Target, an HPr domain-containing protein from Spirochaetota: MVKGTARVTNTKGIHARPSAEIALFAKSVKSTIVLNYDGKTSNPINVLQTIVLEMFEGSEIEIVVTGEDEVEVLEKMKMLISKKYDFA

Starting nanobody (VHH), numbered sequentially along its chain: QVQLQESGGGLVQSGGSLRLSCAASRNTIKLRYMGWYRQAPGNQRELVASITLGGRTHYVDSVKGRFTISRDIAENTVYLQMNSLNPEDTAVYYCKGVGYRGLDPEEYWGKGTQVTVSS

The predicted pose of the binder on its target:
């Protein structure tokens, strides 16, 4: 089990489109992933569960990953949470 | 459509205080996120402080302990109390709101209010 944090930088937060990209990645790995923020949790495979986490710009998100590929999955999850999805 | 209007900017001496207000139009959807951003000449606009509908706040390190964000849900207004101001706080301050239409985020910005801190 590994833990890390990532800060949301996307100006509109982690809404449906970023959540769907994250879910595609989460479905592709063997590790289990839990996102924690403000006393709420999400399994990122579930797009709606992730949206209701209300990860807005500036939010610092705890990521917990458990599995054989947990280190690589944690690093990729950090990048996906901190990615800029909205440019205009 | 949501309209945001900032007020409370001005000129103040170093060490002074200002209180910014940002009012959202009365017929708006719930803004689940409201934040204050600032832009100094030659810089990109940066997040200063934010507050969610549930009251969770965030501050950048450079303003922690000096700035306080708050909101009045009944008046659809967010405030930024700025204490112990220094010249590095000089910028145009913008109010931002984010709400949802269905699953789609909608981002709203005010026109900005100038804050100038003299040494």
């Amino acid at each position: 089990m590994v833990k890390g944090t990532a800060r949301v930088t996307n100006t509109k937060g982690i809404h449906a489109r970023p959540s769907a990209e994250i879910a595609l990645f989460a479905k592709s790995v063997k590790s289990t992933i839990v996102l924690n923020y403000d006393g709420k949790t999400s399994n990122p495979i579930n797009v709606l569960q992730t949206i209701v986490l209300e990860m807005f710009e500036g939010s610092e998100i705890e990521i917990v990953v458990t599995g054989e590929d947990e280190v690589e999955v944690l690093e990729k999850m950090k990048m996906l949470i901190s990615k800029k999805y909205d440019f205009a | 459509q949501v309209q945001l209007q900032e007020s409370g900017g001005g000129l103040v001496q170093s060490g002074g205080s200002l209180r910014l207000s940002c009012a959202a139009s009365r017929n708006t959807i719930k803004l689940r996120y409201m934040g204050w951003y600032r832009q100094a000449p030659g810089n990109q606009r940066e997040l200063v402080a934010s507050i969610t509908l549930g009251g969770r706040t965030h501050y950048v390190d450079s303003v922690k302990g000096r700035f306080t964000i708050s909101r009045d849900i009944a008046e659809n207004t967010v405030y930024l109390q700025m204490n112990s101001l220094n010249p590095e706080d000089t910028a145009v301050y913008y109010c931002k709101g984010v709400g949802y239409r269905g699953l789609d985020p909608e981002e709203y910005w005010g026109k900005g209010t100038q804050v100038t801190v003299s040494s």

The site spans a target loop from Thr11 to His15, the helix beginning at Ala16, and a patch that includes Tyr37, Asp38, Glu54, Phe56 and Glu57. Initially, the binder's Arg32, Tyr33, Thr52 and Val98 surround target Phe56, while CDR3 lies along the loop. Binder Arg32, Arg56 and Lys96 form salt bridges with target Glu54, Asp38 and Glu57, respectively.

All structures and binding outcomes here are computed, and none has experimental support. Each candidate alters the binder and is compared with the baseline, the best design up to that point.

## Candidate 1

S50G, R56W and L103I alter CDR2 and CDR3. Ser50 grazes target Glu57, Arg56 hydrogen-bonds to target Tyr37 and pairs with Asp38, and Leu103 rests on target Ala16. The set likely disfavors complex formation strongly, and no reliable pose emerges. Losing the positive charge beside Asp38 is a plausible cause, though the other replacements may contribute.

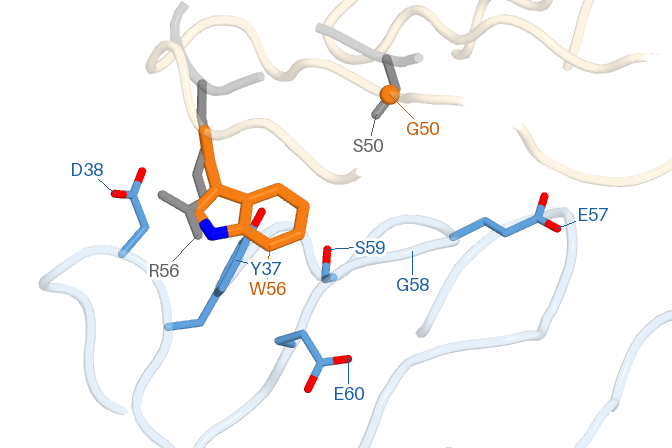
R56W and S50G near target Tyr37, Asp38 and Glu57, with old side chains gray, new ones orange and target residues blue. Only one of the repeated predictions is pictured each time, with dashes for its possible hydrogen bonds; only those that persist from model to model count as bonds in the text.

## Candidate 2

H58N changes a CDR2 residue lying against target Gly58, and P105W a CDR3 residue touching target Lys12 and His15. Relative to the baseline, the pair strengthens the predicted association and is carried forward.

Trp105 reaches a pocket lined by target Gly13, Ile14, His15, Ile51, Glu54, Met55 and Phe56, while Asn58 makes only glancing contacts. Binder Tyr100 gains a hydrogen bond to target Glu54, and Lys96 loses its salt bridge. Burying a large ring in this partly hydrophobic pocket probably explains the gain, although neither replacement is tested alone.

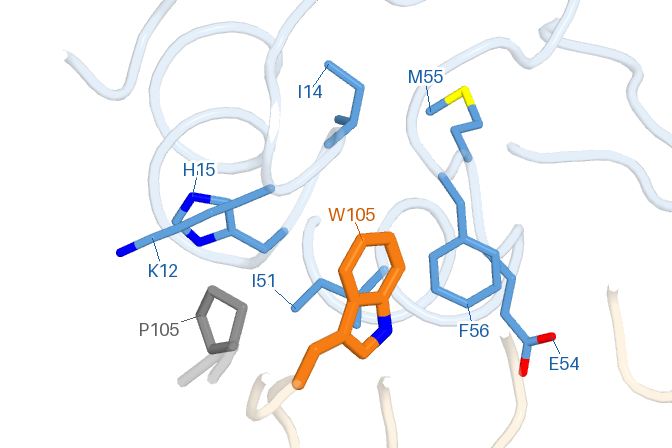
P105W with target Ile14, His15, Ile51, Met55 and Phe56.

## Candidate 3

R32P replaces the CDR1 arginine that pairs with target Glu54 and lies against Phe56, and S50A changes a serine at the edge of target Glu57. The combination impairs predicted binding. Pro32 retains only the Phe56 contact, and Ala50 has no persistent partner. The missing salt bridge is the likeliest cost.

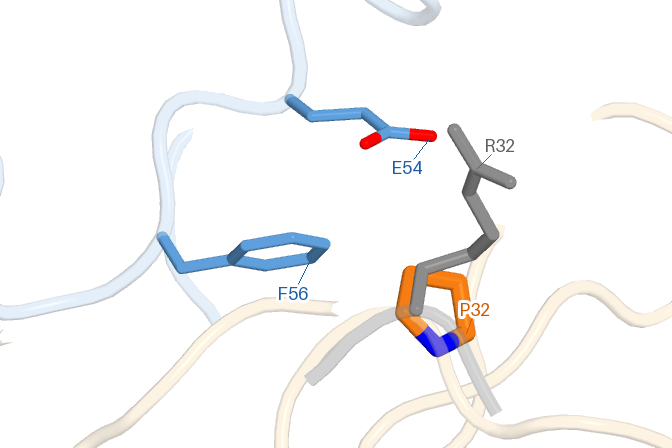
R32P beside target Glu54 and Phe56.

## Candidate 4

L103N and D104N change neighboring CDR3 residues. Leu103 now touches target Leu48, and Asp104 hydrogen-bonds to the backbone of target Ala16. Applied to this binder, they yield a looser predicted complex. Neither asparagine holds a contact, and the pose shifts, restoring the Lys96 salt bridge but costing Arg32 its packing. This stretch of CDR3 may help to orient the binder.

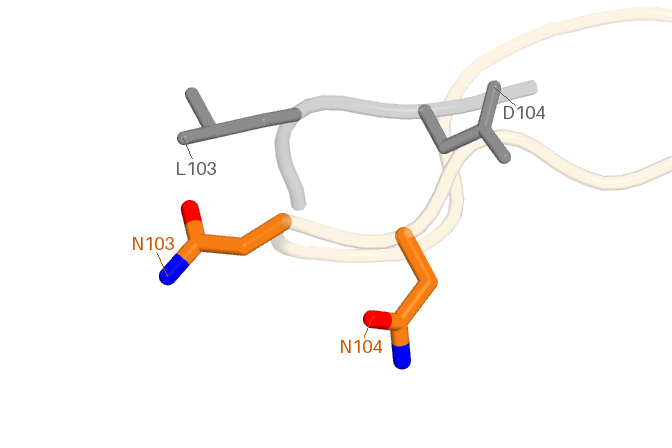
D104N and L103N in superimposed models, with no target residue near enough to draw.

## Candidate 5

R56W removes the arginine paired with target Asp38, and Y100F removes the hydroxyl from a tyrosine that hydrogen-bonds to target Glu54. Together they likely disfavor complex formation by a wide margin, leaving no dependable pose. Both take a polar partner away from an acidic target residue, which aromatic bulk probably cannot offset.

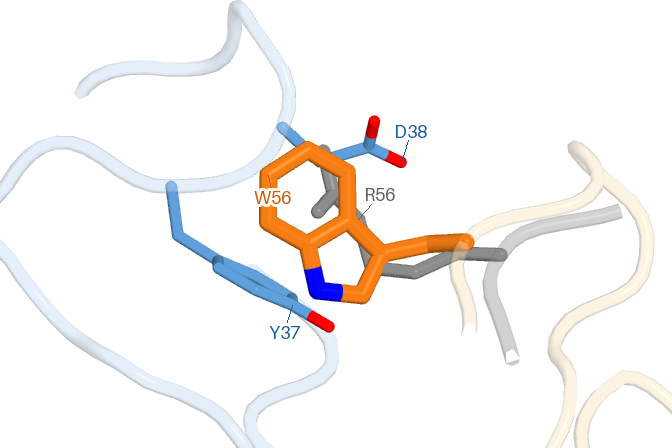
R56W beside target Tyr37 and Asp38.

## Candidate 6

This candidate combines R56K, K96R, L103F and D104G. Arg56 pairs with target Asp38, Lys96 bonds to the target's Thr11 backbone, and Leu103 and Asp104 touch target Leu48 and Ala16. Against the baseline, the predicted association is much weaker, and the binder cannot be placed with confidence. Both positive charges survive, so side-chain shape may matter, but the changes at 103 and 104 could also be responsible.

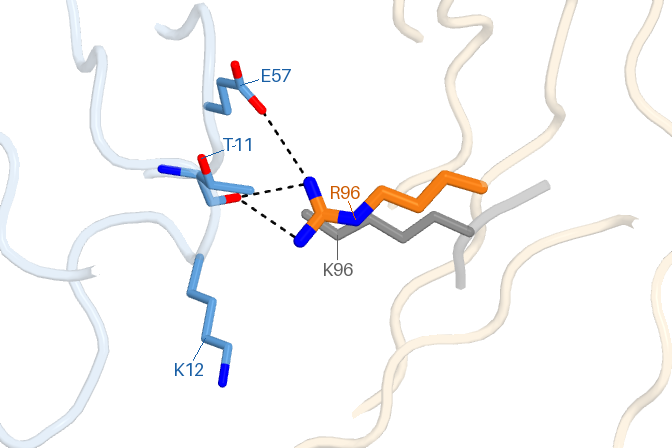
K96R near target Thr11, Lys12 and Glu57.

## Candidate 7

Y33H and T52D change residues that touch target Phe56, Thr52 only lightly, while W105F shrinks the ring in the pocket. The replacements sharply impair predicted binding, and no credible pose is found. Less aromatic surface around Phe56, together with a new negative charge near target Glu54, could account for this.

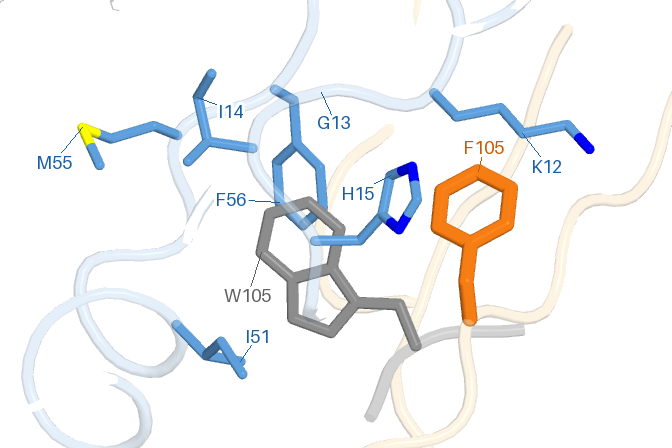
W105F with target Ile14, His15, Ile51, Met55 and Phe56.

## Candidate 8

V98M, D104W and W105L change residues that contact target Phe56, target Ala16 and the pocket, respectively. The result is a looser binder in the model. Met98 touches target Lys12 and Phe56, but Trp104 finds no lasting partner. Leu105 keeps only His15 packing and a backbone hydrogen bond to Lys12, and binder Tyr100 loses target Glu54. Vacating the pocket is the probable penalty.

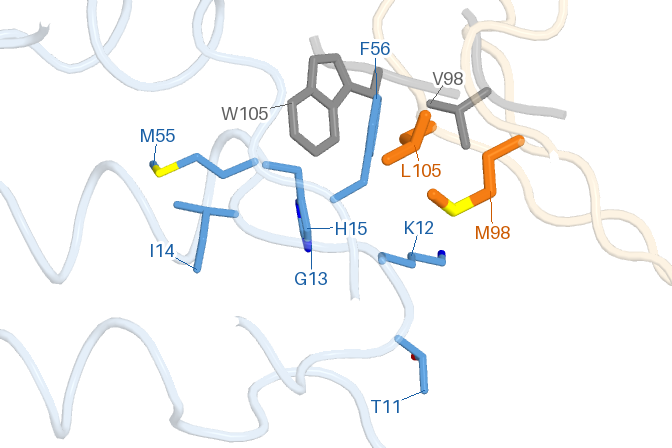
W105L and V98M with target Lys12, Ile14, His15 and Phe56.

## Candidate 9

R32K, Y33H, N58D and Y100F are made together. Arg32 and Tyr100 engage target Glu54, Arg32 and Tyr33 contact target Phe56, and Asn58 brushes target Arg7, Glu57 and Gly58. The set likely disfavors complex formation heavily, with no well-defined pose. It may disturb the contacts with Glu54 and Phe56 while putting an acid near Glu57, but these effects cannot be separated.

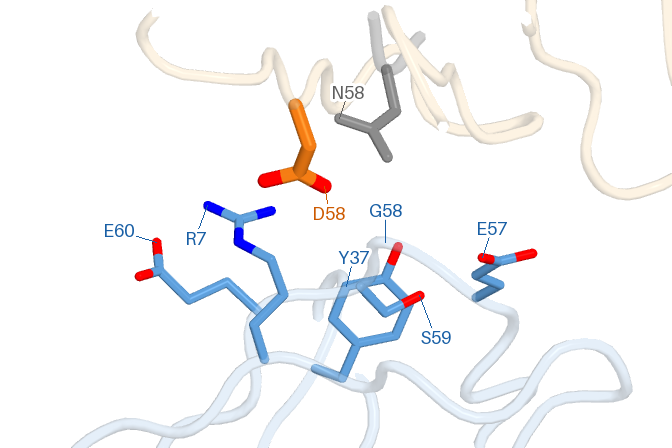
N58D near target Arg7, Glu57 and Gly58.

## Candidate 10

R32H, W105M and E107S replace the partner of target Glu54, the pocket tryptophan and a glutamate resting on target Lys12. Compared with the baseline, they greatly weaken the predicted association and give no trustworthy pose. Histidine is short and mostly neutral, and methionine lacks a broad ring, so two anchors are probably compromised at once.

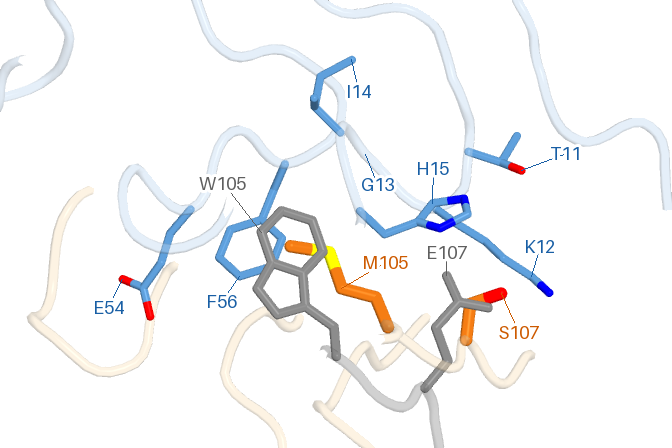
W105M and E107S with target Lys12, Ile14, His15 and Phe56.

## Candidate 11

Y100W, W105A and E107L all lie in CDR3. Tyr100 bonds to target Glu54, Trp105 fills the pocket, and Glu107 touches target Lys12. The three improve predicted binding and enter the baseline.

The pose shifts, and Trp100 takes over the pocket, contacting target Gly13, Ile14, His15, Ile51 and Phe56 and hydrogen-bonding to the Lys12 backbone. Ala105 bonds to Lys12 through its own backbone, and Leu107 lies against target Thr11 and Lys12. Binder Arg56 gains hydrogen bonds to the backbone of target Leu53 and Glu54, while Asp104 loses its bond to Ala16. The pocket apparently accepts a tryptophan from either position, with the small alanine making room for this one.

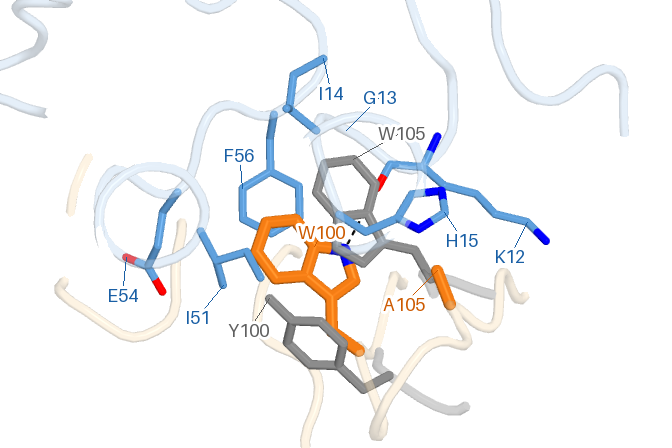
W105A and Y100W in superimposed models, with target Lys12, Ile14, His15, Ile51 and Phe56.

## Candidate 12

R32M, R56V and K96N replace the residues that now form salt bridges with target Glu54, Asp38 and Glu57. They yield a far looser predicted binder with no reliable pose. Neutral side chains leave all three acids without these partners, which suggests that the pocket tryptophan is insufficient on its own.

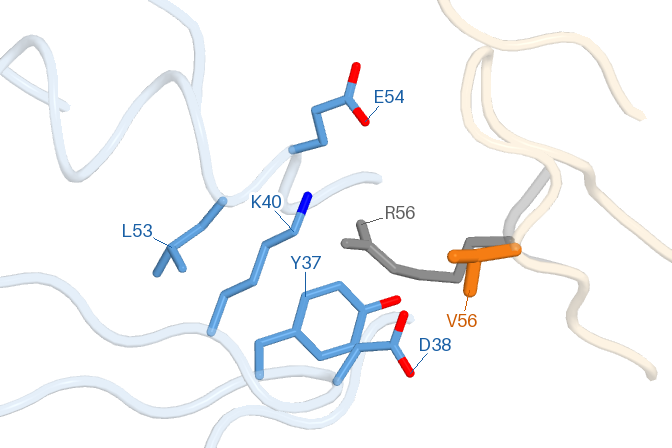
R56V overlaid on the baseline pose, with target Tyr37, Asp38, Lys40, Leu53 and Glu54.

## Candidate 13

L103R, A105Y and L107S change CDR3 again. Leu103 skims target His15 to Arg17, Ala105 sits on target Lys12 and His15, and Leu107 contacts target Thr11 and Lys12. These replacements likely disfavor complex formation severely.

In a shifted pose, Tyr105 contacts target His15, Ile51, Glu54 and Phe56, while Arg103 and Ser107 make only faint contact. Binder Arg56 loses its bonds to the target backbone. Tyr105 probably competes with Trp100 for a pocket that suits one large ring.

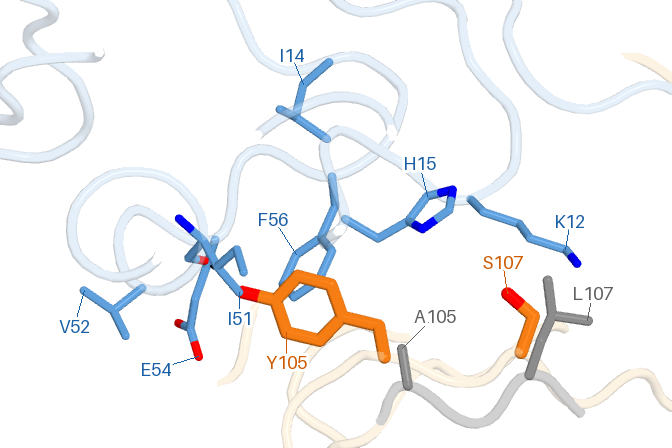
A105Y and L107S in superimposed models, with target Lys12, His15, Ile51, Glu54 and Phe56.

## Candidate 14

Y33K, V98E, L103Q and D104Y are combined. Tyr33 and Val98 lie against target Phe56, Leu103 skims the start of the target helix, and Asp104 has no regular partner. Relative to the baseline, the predicted association is far weaker, and the pose is unresolved. Placing two charges against the nonpolar ring of Phe56 is a likely cause.

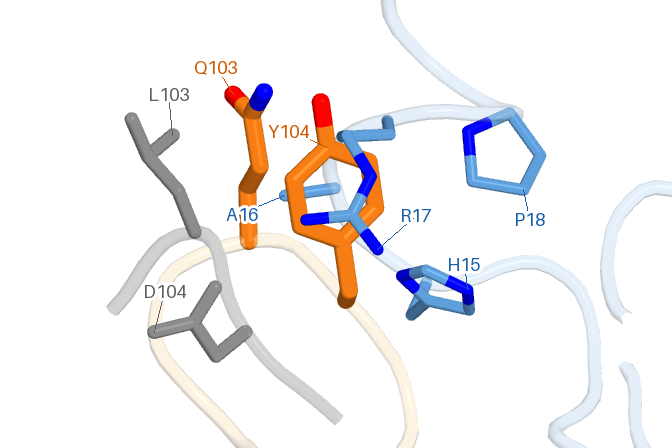
L103Q and D104Y overlaid on the baseline pose, with target His15, Ala16, Arg17 and Pro18.

## Candidate 15

R32Y, W100L, D104W and L107Y replace the partner of target Glu54, the pocket tryptophan, an unengaged aspartate and the leucine on target Thr11 and Lys12. Predicted binding is greatly impaired, and no convincing pose remains. Leucine can neither match the tryptophan's surface nor donate its side-chain hydrogen bond, and losing the Arg32 charge may add to the damage.

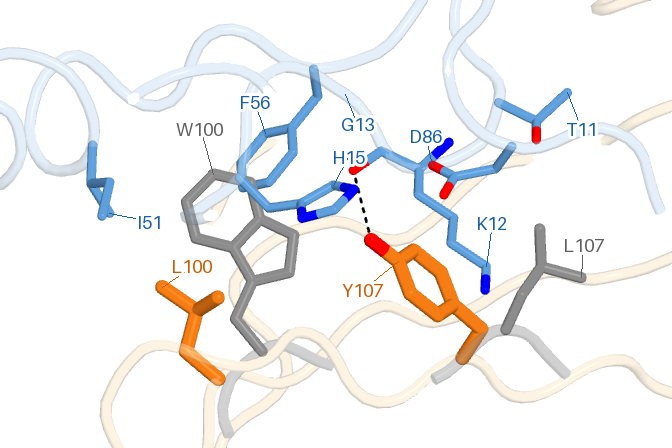
W100L and L107Y with target Thr11, Lys12, His15, Ile51 and Phe56.

## Candidate 16

L53M changes a CDR2 residue that only grazes target Glu54. K96S shortens the lysine that bonds to target Thr11 and pairs with Glu57. The pair yields a much looser binder in the prediction, without a dependable pose. Serine is too short to span those partners and carries no charge, making K96S the more probable cause.

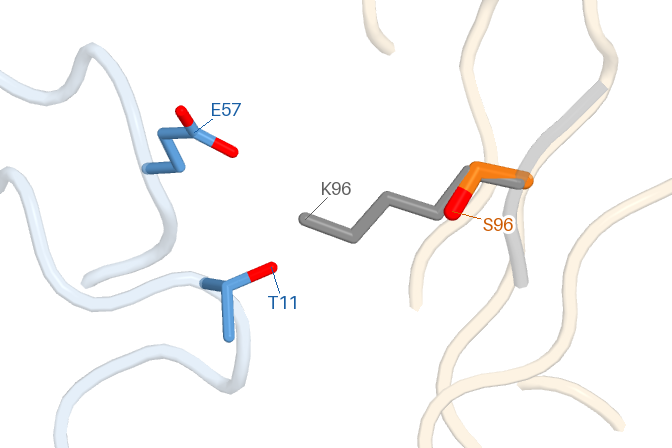
K96S overlaid on the baseline pose, with target Thr11 and Glu57.

## Candidate 17

R32M removes the arginine contacting target Glu54 and Phe56, and E106D shortens a glutamate with no persistent contact. The pair likely disfavors complex formation. Met32 only brushes Phe56, and Asp106 remains unengaged. Binder Thr52 and Gly54 gain hydrogen bonds to target Glu54, but Trp100 loses its bond to Lys12 and its contact with Ile14. The neutral hydrogen bonds apparently do not make up for the lost salt bridge and reduced pocket contact.

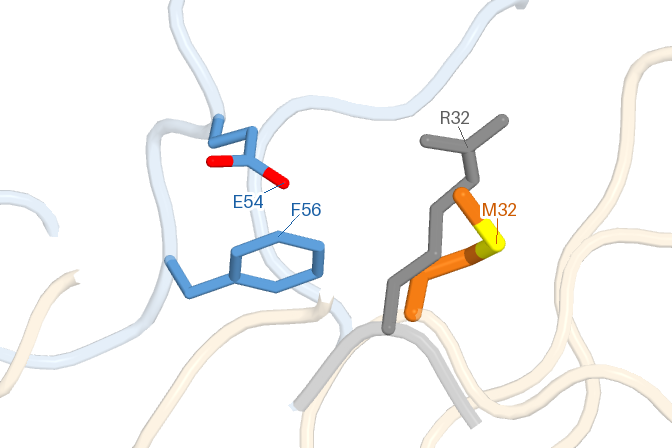
R32M beside target Glu54 and Phe56.

## Candidate 18

T57I and G99L change CDR2 and CDR3 residues with no steady target contact. N58H and L107E restore starting residues, where Asn58 bonds to the target's Gly58 backbone and Leu107 rests on target Thr11 and Lys12. Relative to the baseline, the set greatly strengthens the predicted association and is retained.

Glu107 hydrogen-bonds to Thr11 and lies against Lys12, whose positive charge may suit it, while His58 only grazes Gly58. Binder Thr52 and Arg32 gain contacts with target Glu54, and Arg56 and Lys96 each lose a hydrogen bond. Ile57 and Leu99 remain unengaged, though they might stabilize the binder's loops. The contacts do not fully explain so large a gain.

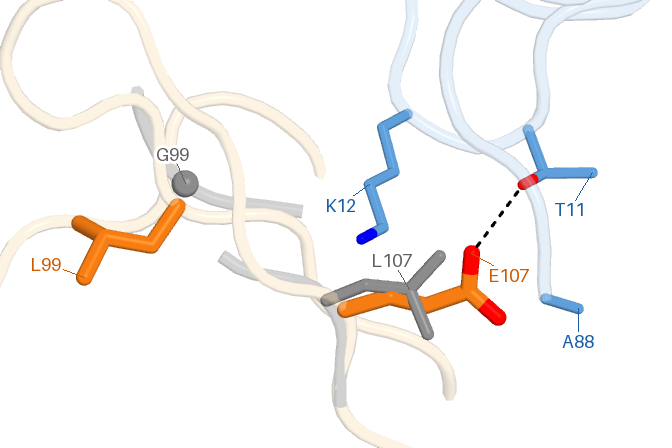
L107E and G99L with target Thr11, Lys12 and Ala88.

## Final design

Candidate 18 is the best overall: QVQLQESGGGLVQSGGSLRLSCAASRNTIKLRYMGWYRQAPGNQRELVASITLGGRIHYVDSVKGRFTISRDIAENTVYLQMNSLNPEDTAVYYCKGVLWRGLDAEEYWGKGTQVTVSS

It differs from the start by T57I, G99L, Y100W and P105A. Its modelled interface is confident, and its predicted binding is far better than that of the starting nanobody.

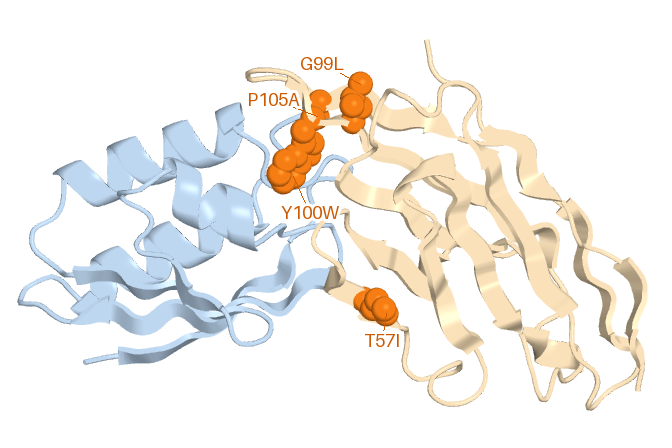
The final complex, with the target pale blue, the binder pale orange and side chains that differ from the start as orange spheres.

The predictions favor one tryptophan in the target pocket formed by Gly13, Ile14, His15, Ile51 and Phe56, best supplied from binder position 100 with a small residue at 105. They also favor binder Arg32, Arg56 and Lys96 opposite target Glu54, Asp38 and Glu57. Every candidate that replaces one of these three fares worse, even with charge conserved, although each also carries other replacements.

Around these anchors, the favored binder keeps uncharged Tyr33 and Val98 against target Phe56, Thr52 hydrogen-bonded to target Glu54, and its framework Tyr37 bonded to target Glu57. Along the target loop, it places Glu107 at Thr11 and Lys12, and Leu103 against Ala16 and Arg17 with backbone hydrogen bonds to His15 and Arg17. The predictions argue against leaving the pocket empty, crowding it with a second large ring, removing the three salt bridges, or putting new charges against Phe56.